# Reshaping a minibinder for a marine dioxygenase

Our starting design is a 92-residue helical minibinder set against an Fe2OG dioxygenase domain-containing protein from a marine metagenome. Every structure here is modeled, and every verdict on binding is a prediction drawn from those models, not a measurement.

Target sequence: METEVSEKFIDIVNKVGDNVLSDEKQSIQWDWSHKLVGKVHKEIRIPMTNKEESAYCLGVMKHACVDYLKFLIKNNRAYEWIRIAGQEKPPTRDNIHIAQSWVVSQYKNEYNPWHTHTGNISAVIYLKIPDAMEEHFENEKRDHYPASGTIDFKFGEKQDMRSDTLLFHPELGKMLMFPSWLHHSVYPFYCDGERRSMSFNADFFVPEGWYKK

Starting design: GERRVSKRLRQKAIAKMQDILQEGAKLGDEERAKLTEKVLAALKANAPADEIIKILKEFAKVASPIDKDTLRFLIKLIKHPDSFDKRADRYR

Structure prediction before any mutation:
């Protein structure tokens, strides 16, 4: 599912992210990269200490998760929800827990190889995009297929006139939501500037009685 | 007998509380640390579920929005163990 976040969300998260990333002591203190296989400048936890800002960002993330589940239900793609919750109960914010959130900061030549996440729902939100990235993507001649700076998702099955992968170009404020088990990678890019994203994993919780099938 | 929290759910709750404790330490938040350690002590001692819920509710009254959300989530899982113990059996 593809959606967007507001400038307010971007500004809040970038303010905290800039504060941590610009200070070597804080960037080490909040480091989240211990299992990183690829090459990224930094992966950090976000210390959201302002109560109003943290409540706003939490609300945005939970609302997006509810919309994702509603989207899957509407399009008959919610097998897990139907199996666990039944068909009669719509998802709400009370069904969502944001398990982890972190910021990824990347510069030219940096990449993240194929991987998955834990939990039920994962998301990526683009917070900073290099000024020249779109132009370099359009003009890239080093790949037989232009993929610089994109996120690529791998489906398990090859389909007729479609590849078994799907590429998304990073756009400021774009949010991509997907199942946490879905394999994905981030291709390197070759222009100057920071590619910054926020990611989160979410679990959903179904009340007692929804398992009585 | 008083209901106990399953080992699997206690381990998840301990991990969540350890994350809160580490963040509180990085921020120098002593009250957050005291409340977090109280929950950890009860979990590690395998206290009754109702006792753990009571401690979690007391912490949630004064917690930040993010911590309150995590504490409320743990309360829901402890109150509804079937929702947790069964949710990932077939696909993860």
């Amino acid at each position: 599912m593809e959606t967007e976040v507001s400038e307010k969300f971007i500004d809040i998260v970038n303010k905290v992210g800039d504060n941590v990333l610009s200070d070597e002591k804080q960037s080490i203190q909040w480091d989240w990269s211990h299992k990183l296989v690829g090459k990224v400048h930094k992966e950090i936890r976000i210390p959201m200490t302002n109560k109003e800002e943290s409540a706003y960002c939490l609300g945005v993330m939970k609302h997006a998760c509810v919309d994702y589940l509603k989207f899957l239900i509407k399009n008959n793609r919610a097998y897990e929800w139907i199996r666990i919750a039944g068909q009669e109960k719509p998802p709400t914010r009370d069904n969502i827990h944001i398990a982890q959130s972190w910021v990824v900061s990347q510069y030219k030549n940096e990449y993240n190889p194929w991987h998955t996440h834990t939990g039920n729902i994962s998301a990526v939100i683009y917070l900073k995009i290099p000024d020249a990235m779109e132009e370099h993507f359009e003009n890239e001649k080093r790949d037989h297929y232009p993929a610089s700076g994109t996120i690529d998702f791998k489906f398990g099955e090859k389909q007729d006139m479609r590849s078994d992968t799907l590429l998304f170009h990073p756009e400021l404020g774009k949010m991509l939501m997907f199942p946490s088990w879905l394999h994905h990678s981030v291709y390197p890019f070759y222009c100057d500037g920071e590619r910054r994203s926020m990611s989160f994993n979410a679990d959903f919780f179904v009340p007692e009685g929804w398992y009585k099938k | 007998g008083e209901r106990r929290v399953s080992k699997r759910l206690r381990q998840k709750a301990i991990a969540k509380m350890q994350d809160i404790l580490q963040e509180g330490a990085k921020l120098g938040d002593e009250e957050r640390a005291k409340l977090t350690e109280k929950v950890l002590a009860a979990l590690k001692a395998n206290a009754p579920a109702d006792e753990i819920i009571k401690i979690l509710k007391e912490f949630a009254k004064v917690a930040s929005p993010i911590d309150k959300d995590t504490l409320r989530f743990l309360i829901k899982l402890i109150k509804h163990p079937d929702s947790f113990d069964k949710r990932a059996d077939r696909y993860r």

The binder's first helix reaches the target's Q29, W30, R45 and H97. Its fourth helix lies across target helix residues from K51 to K62, then over H97 toward F205, while its fifth meets the loop beyond. Each candidate changes a few binder residues and is compared with the baseline, the best design so far.

## P65->R/D82->I

Would P65->R/D82->I bind more weakly than the starting design, or more strongly? Far more weakly, the prediction says. Binder P65, on helix 4, normally rests against the target's K51 and A55, while D82, on helix 5, only grazes target Y211. The candidate finds no reliable pose, so there are no new contacts to explain the loss.

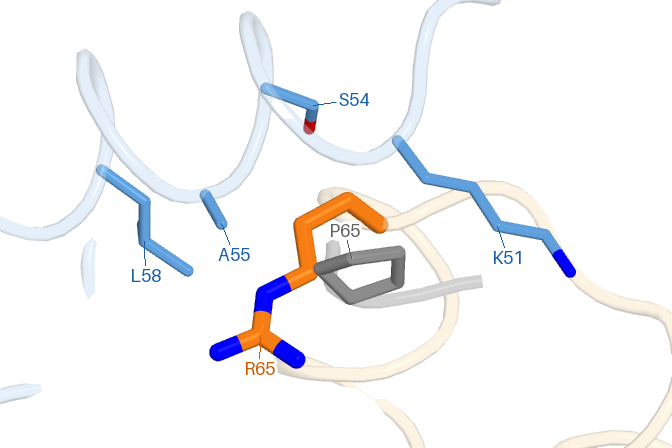
P65->R near target K51, S54, A55 and L58, with the old side chain gray, the new one orange and target residues blue. The close-ups each come from a single predicted structure, whose polar contacts are dashed; some don't hold up in repeat predictions, and the text doesn't count them.

## K26->R/R92->H

Which way does binding move with K26->R/R92->H? Sharply downward in the model. On helix 1, binder K26 hydrogen-bonds to the target's Q29 and lies against W30; the binder's last residue, R92, has no lasting contact. No convincing complex emerges. The contacts make K26 the likelier culprit, though the changes are not separated.

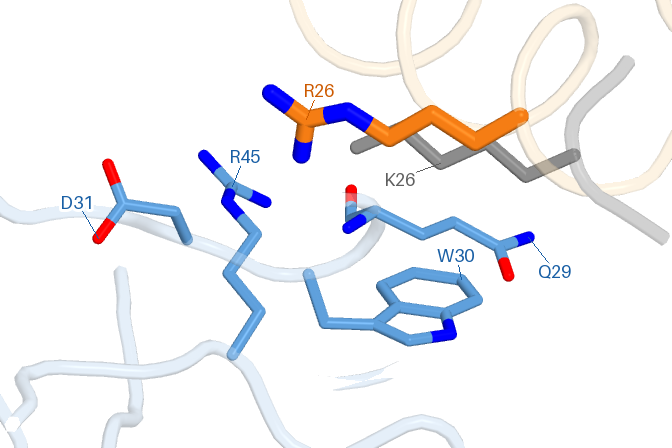
K26->R beside target Q29, W30, D31 and R45.

## K12->R/P65->V

If we make K12->R/P65->V, do we lose affinity? Yes, predicted affinity falls. On helix 1, arginine turns a glancing contact with the target's D203 into a salt bridge, and valine keeps proline's contacts while adding target S54. These look like gains, but binder I66 leaves target M48 and binder K76 loses its salt bridge to target D94. The contacts give no clear explanation, and the starting design stays.

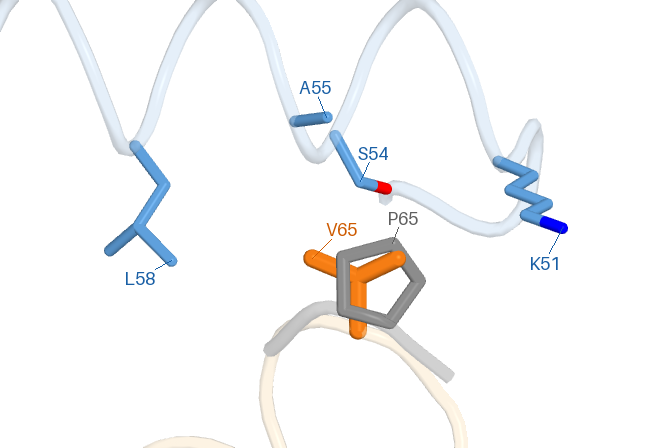
P65->V against target K51, S54, A55 and L58.

## I66->E/D69->Q

Does I66->E/D69->Q weaken or strengthen the binder's grip? It strengthens the modeled grip. Both positions lie on helix 4. Isoleucine sat against the target's M48 and S54, whereas glutamate forms a salt bridge with target R45. Glutamine gives up aspartate's bonds to target K62 and H97, but lies along L58 and K62 and hydrogen-bonds to the backbone of I98.

The acid plausibly suits the nearby arginine, and the longer amide can reach a strand's backbone. Both changes enter the baseline.

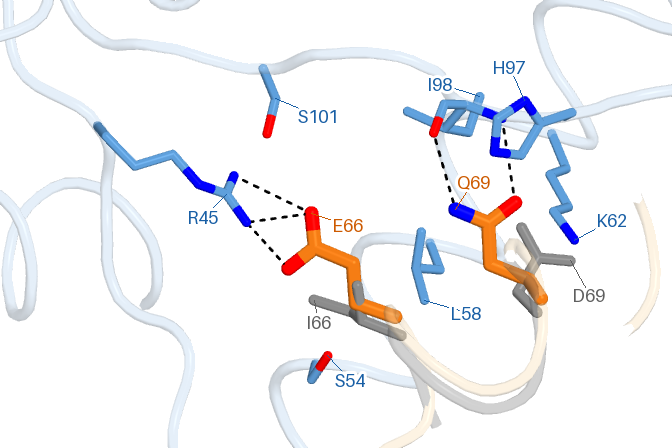
I66->E and D69->Q among target R45, S54, L58, K62, H97 and I98.

## K26->L/R87->H

What does K26->L/R87->H do to binding? It is predicted to impair it badly. Leucine still touches the target's Q29 and W30, but the hydrogen bonds to Q29 vanish. On helix 5, histidine keeps arginine's bond to the backbone of target F204 while dropping its links to N120 and D203. Binder E66 also loses its bridge to target R45. Polar contacts thin out at both ends of the interface, which may explain the fall.

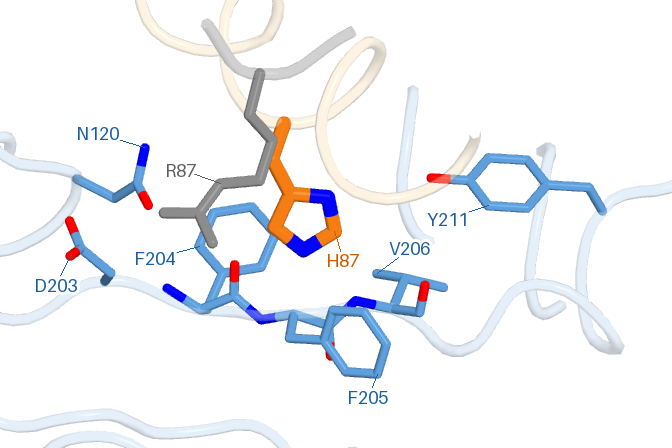
R87->H near target N120, D203, F204 and F205.

## K12->Y/K76->L/R87->Q

Would K12->Y/K76->L/R87->Q bind more weakly than the baseline, or more strongly? More strongly, most likely, according to the model. Tyrosine hydrogen-bonds to the target's D203, which lysine hardly reached. On helix 4, leucine drops lysine's bond to the backbone of target D94 and nestles against F205 and W210. Glutamine trades arginine's links to target N120, D203 and F204 for packing against I84 and F205 and a bond to the V206 backbone.

Uncharged side chains may suit this largely nonpolar patch, although no change can claim the gain alone. All three carry forward.

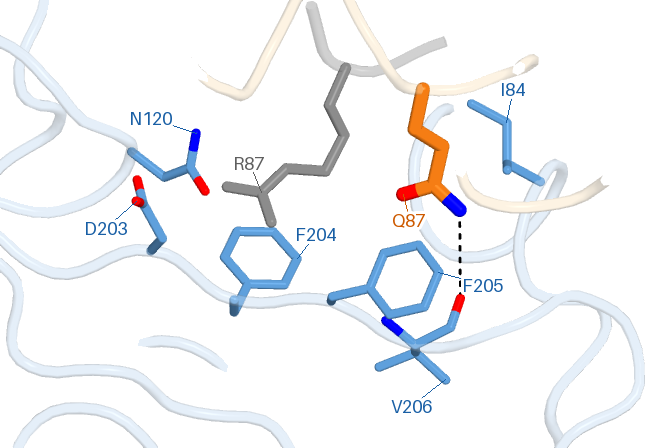
R87->Q among target I84, N120, D203, F204, F205 and V206.

## F84->Y/Y91->H

In which direction does F84->Y/Y91->H shift binding? Neither: the prediction is about level. On helix 5, tyrosine sits against the target's F205 just as phenylalanine did. In the binder's tail, histidine leaves target D203, F204 and F205 for Y79, and binder R90 loses its bond to target F204. That so much changes at so little cost suggests the tail is adaptable. We keep the baseline.

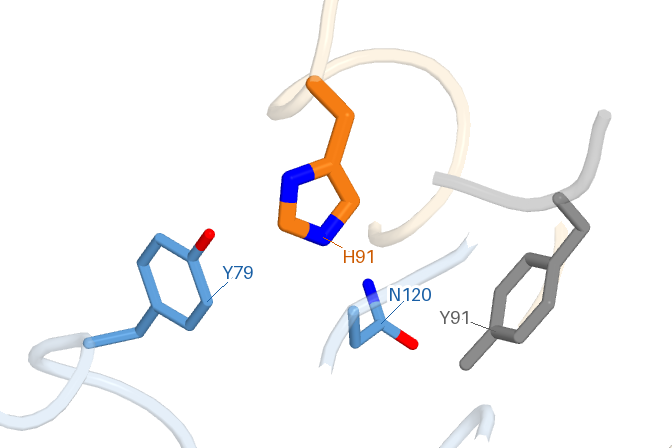
Y91->H near target Y79 and N120, with the old binder overlaid on the new pose.

## L76->R/F84->R

Do we lose affinity with L76->R/F84->R? Yes, predicted affinity drops steeply. Both original side chains press against the target's F205. Now binder R76 only brushes target P207 and W210, and binder R84 bonds to the backbone of target F204. The pose shifts, and binder H80 comes off target F205 too. Long, charged side chains seem a poor substitute for the nonpolar cover over that ring.

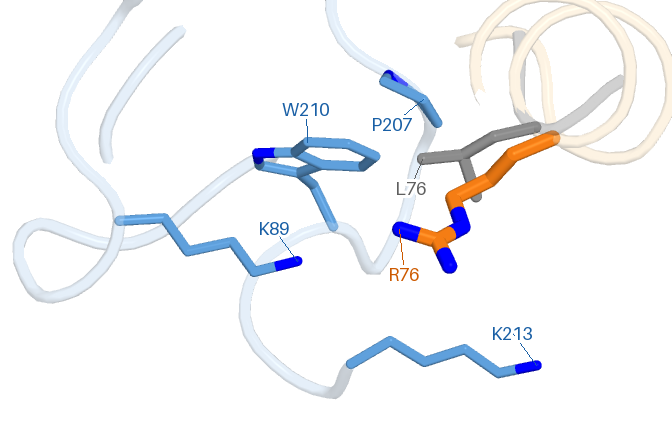
L76->R near target K89, P207, W210 and K213, with the old binder overlaid on the new pose.

## R90->N/Y91->R

Does R90->N/Y91->R loosen or tighten the grip? Neither; the computed grip is essentially unchanged. Binder R90, on helix 5, bonded to the target's N120 and F204, and binder Y91 lay across target D203 to F205. Their replacements scarcely touch the target, and binder Y12 loses its bond to target D203. The contacts do not explain the tie, but the tail's interactions look dispensable here. The baseline stands.

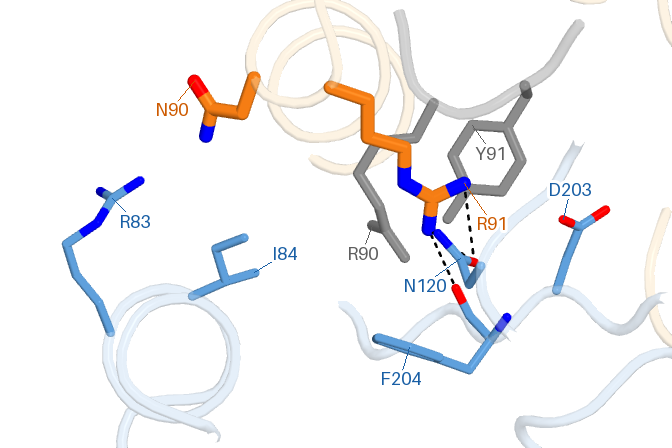
R90->N and Y91->R near target R83, N120, D203 and F204, with the old binder overlaid on the new pose.

## E23->D/L77->Y

How does E23->D/L77->Y affect binding? It impairs it in the model. On helix 1, the shorter acid still meets the target's W30 and bridges to R45; on helix 4, tyrosine touches target F205 as leucine did. The differences lie elsewhere: binder Y12, K16 and Q69 lose contacts with target D203, H97 and L58, respectively, and binder D82 comes near the like-charged target E208. The altered sizes may nudge the helices out of place.

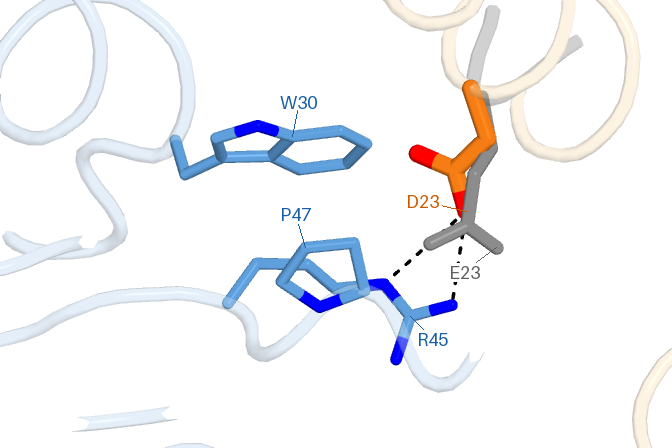
E23->D beside target W30, R45 and P47.

## L76->R/R90->M

Is L76->R/R90->M a weaker binder than the baseline, or a stronger one? Much weaker, by prediction. This time binder R76 forms a salt bridge with the target's D94, but it abandons F205 and W210. Methionine swaps arginine's bonds to target N120 and F204 for packing against E80 and I84. Since R90 was replaced earlier at little cost, suspicion falls more on losing L76, an inference that fits both R76 candidates.

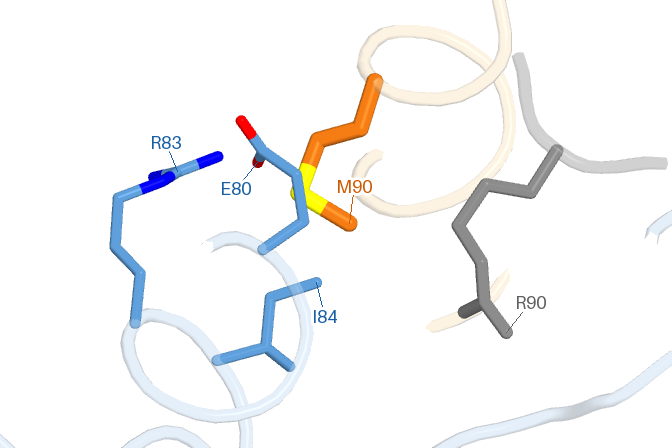
R90->M near target E80, R83 and I84, with the old binder overlaid on the new pose.

## Y12->Q/Q69->V/F73->M

Where does Y12->Q/Q69->V/F73->M send binding? Far downward, the model predicts. The changes remove the tyrosine that bonds to the target's D203, the amide that bonds to the backbone of target I98, and the helix 4 ring that spans target H97 and D203 to F205. No dependable pose remains, so we cannot tell which loss matters most.

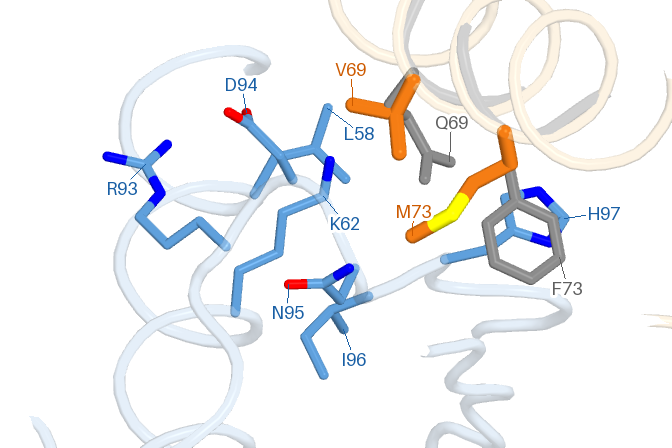
Q69->V and F73->M near target L58, K62, N95, I96 and H97, with the candidate overlaid on the earlier design's pose.

## K16->H/Q22->D

If we make K16->H/Q22->D, does affinity suffer? No, predicted affinity rises. Both positions are on helix 1. Lysine touched the target's H97, and histidine covers both H97 and A99. Binder Y12 now also bonds to target H97 and packs against D203, while binder F73 reaches target N95.

A compact ring plausibly fits this strand better than a flexible lysine. Position 22 has no lasting target contact before or after, though an indirect effect is possible. Both changes join the baseline.

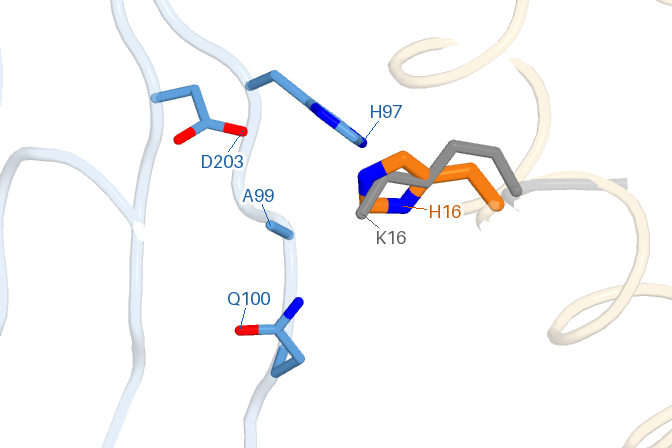
K16->H beside target H97, A99, Q100 and D203.

## K26->R/E66->R/H80->K

Does K26->R/E66->R/H80->K weaken the grip or strengthen it? It greatly weakens the predicted grip. Binder R26 keeps its bonds to the target's Q29 but comes close to the positive R45. Binder R66 forfeits the salt bridge to that same arginine, turning to target I98, A99 and S101, and binder E23 loses its bridge as well. In the loop after helix 4, lysine keeps histidine's contact with target F205 but not P207. Replacing attraction with repulsion around target R45 is a likely cause.

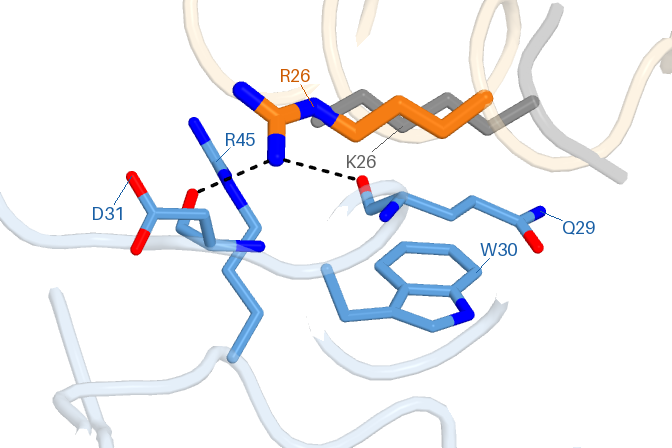
K26->R among target Q29, W30, D31 and R45.

## Y12->R/F73->L/H80->D

What happens to binding with Y12->R/F73->L/H80->D? The model has it severely impaired. Arginine holds none of tyrosine's contacts with the target's H97 and D203. Leucine touches only target H97 and F205, where phenylalanine spread over N95 to H97 and D203 to F205. Aspartate leaves target F205 and P207 to hover near E208, and binder H16 lifts off the target. Removing these rings appears to hollow out the center of the interface.

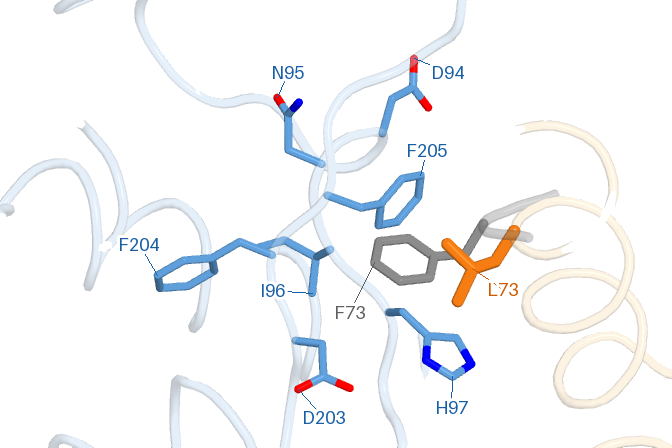
F73->L facing target N95, I96, H97, D203, F204 and F205.

## P65->M/L76->I

Would P65->M/L76->I bind less tightly than the baseline, or more? Far less tightly, the prediction says. Methionine keeps the target's A55 but loses K51; isoleucine keeps target F205 and adds E208. Farther off, binder Y12 and H16 lose contact with target H97. The local differences seem too small to explain this. Perhaps proline and leucine help shape helix 4, since isoleucine's branched side chain is less comfortable in a helix.

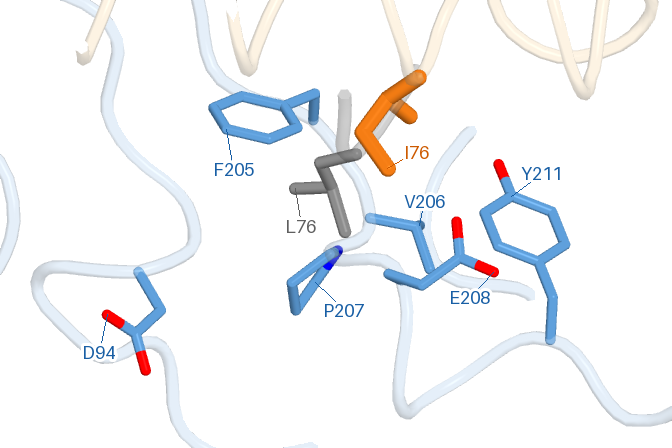
L76->I near target D94, F205, P207 and E208.

## Y12->H/R90->A

Which direction does binding take with Y12->H/R90->A? Steeply downward, as modeled, with no trustworthy pose. Histidine is shorter than tyrosine and may not reach the target's H97 and D203, while alanine has no side chain capable of bonding to target N120 or F204. The earlier tolerance of R90->N points toward position 12, without isolating it.

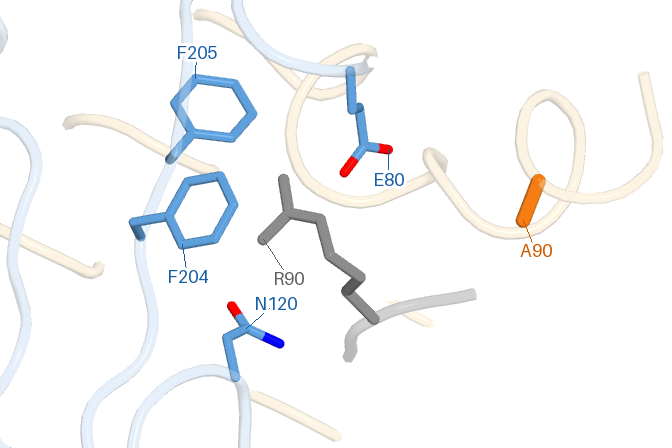
R90->A near target E80, N120, F204 and F205, with the candidate overlaid on the earlier design's pose.

## Y12->M/Q69->K

Does making Y12->M/Q69->K cost affinity? Yes, predicted affinity falls a long way. Methionine lacks tyrosine's ring and hydroxyl for the target's H97 and D203. Lysine replaces the amide bonded to the backbone of target I98 and could put a positive charge beside target K62. With no settled pose, these explanations remain guesses.

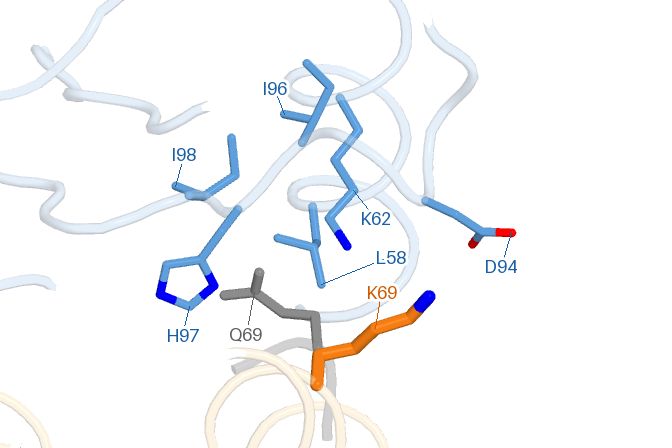
Q69->K near target L58, K62, H97 and I98.

## What this target wants

The best design carries K12->Y/K16->H/Q22->D/I66->E/D69->Q/K76->L/R87->Q. It is predicted to bind far better than the start, with a confidently modeled interface.

Final design: GERRVSKRLRQYAIAHMQDILDEGAKLGDEERAKLTEKVLAALKANAPADEIIKILKEFAKVASPEDKQTLRFLILLIKHPDSFDKQADRYR

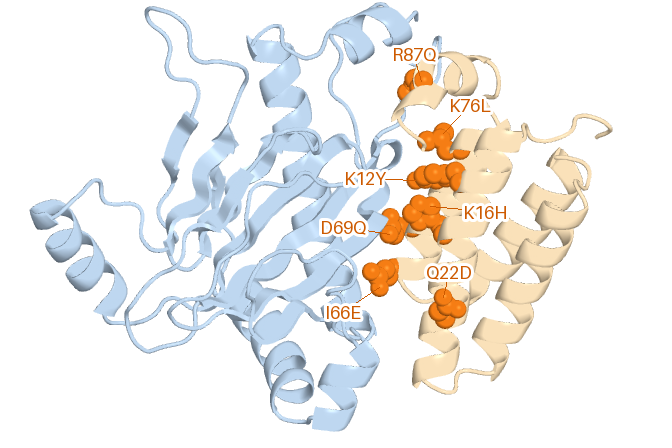
The final complex, with the target pale blue, the binder pale orange and the side chains changed from the start as orange spheres.

The predictions favor rings at the center: binder Y12, H16 and F73 gather around the target's H97, with Y12 and F73 also reaching D203. Around target F205 they favor uncharged cover from binder L76, L77, H80, an aromatic at 84, and Q87, whose amide also finds the target's backbone.

At the other end, they favor acids at binder positions 23 and 66 for the target's R45, lysine at 26 for target Q29 and W30, proline at 65 against the target helix, and glutamine at 69 for the backbone of target I98. Binder positions 90 and 91 look more forgiving, despite their many contacts.

They disfavor extra positive charge near target R45, charged replacements around target F205, and the loss of binder Y12 or F73. Even conservative swaps such as L76->I appear in candidates predicted to bind far worse. Because changes always came in groups, these preferences are firmer for whole patches than for any single residue.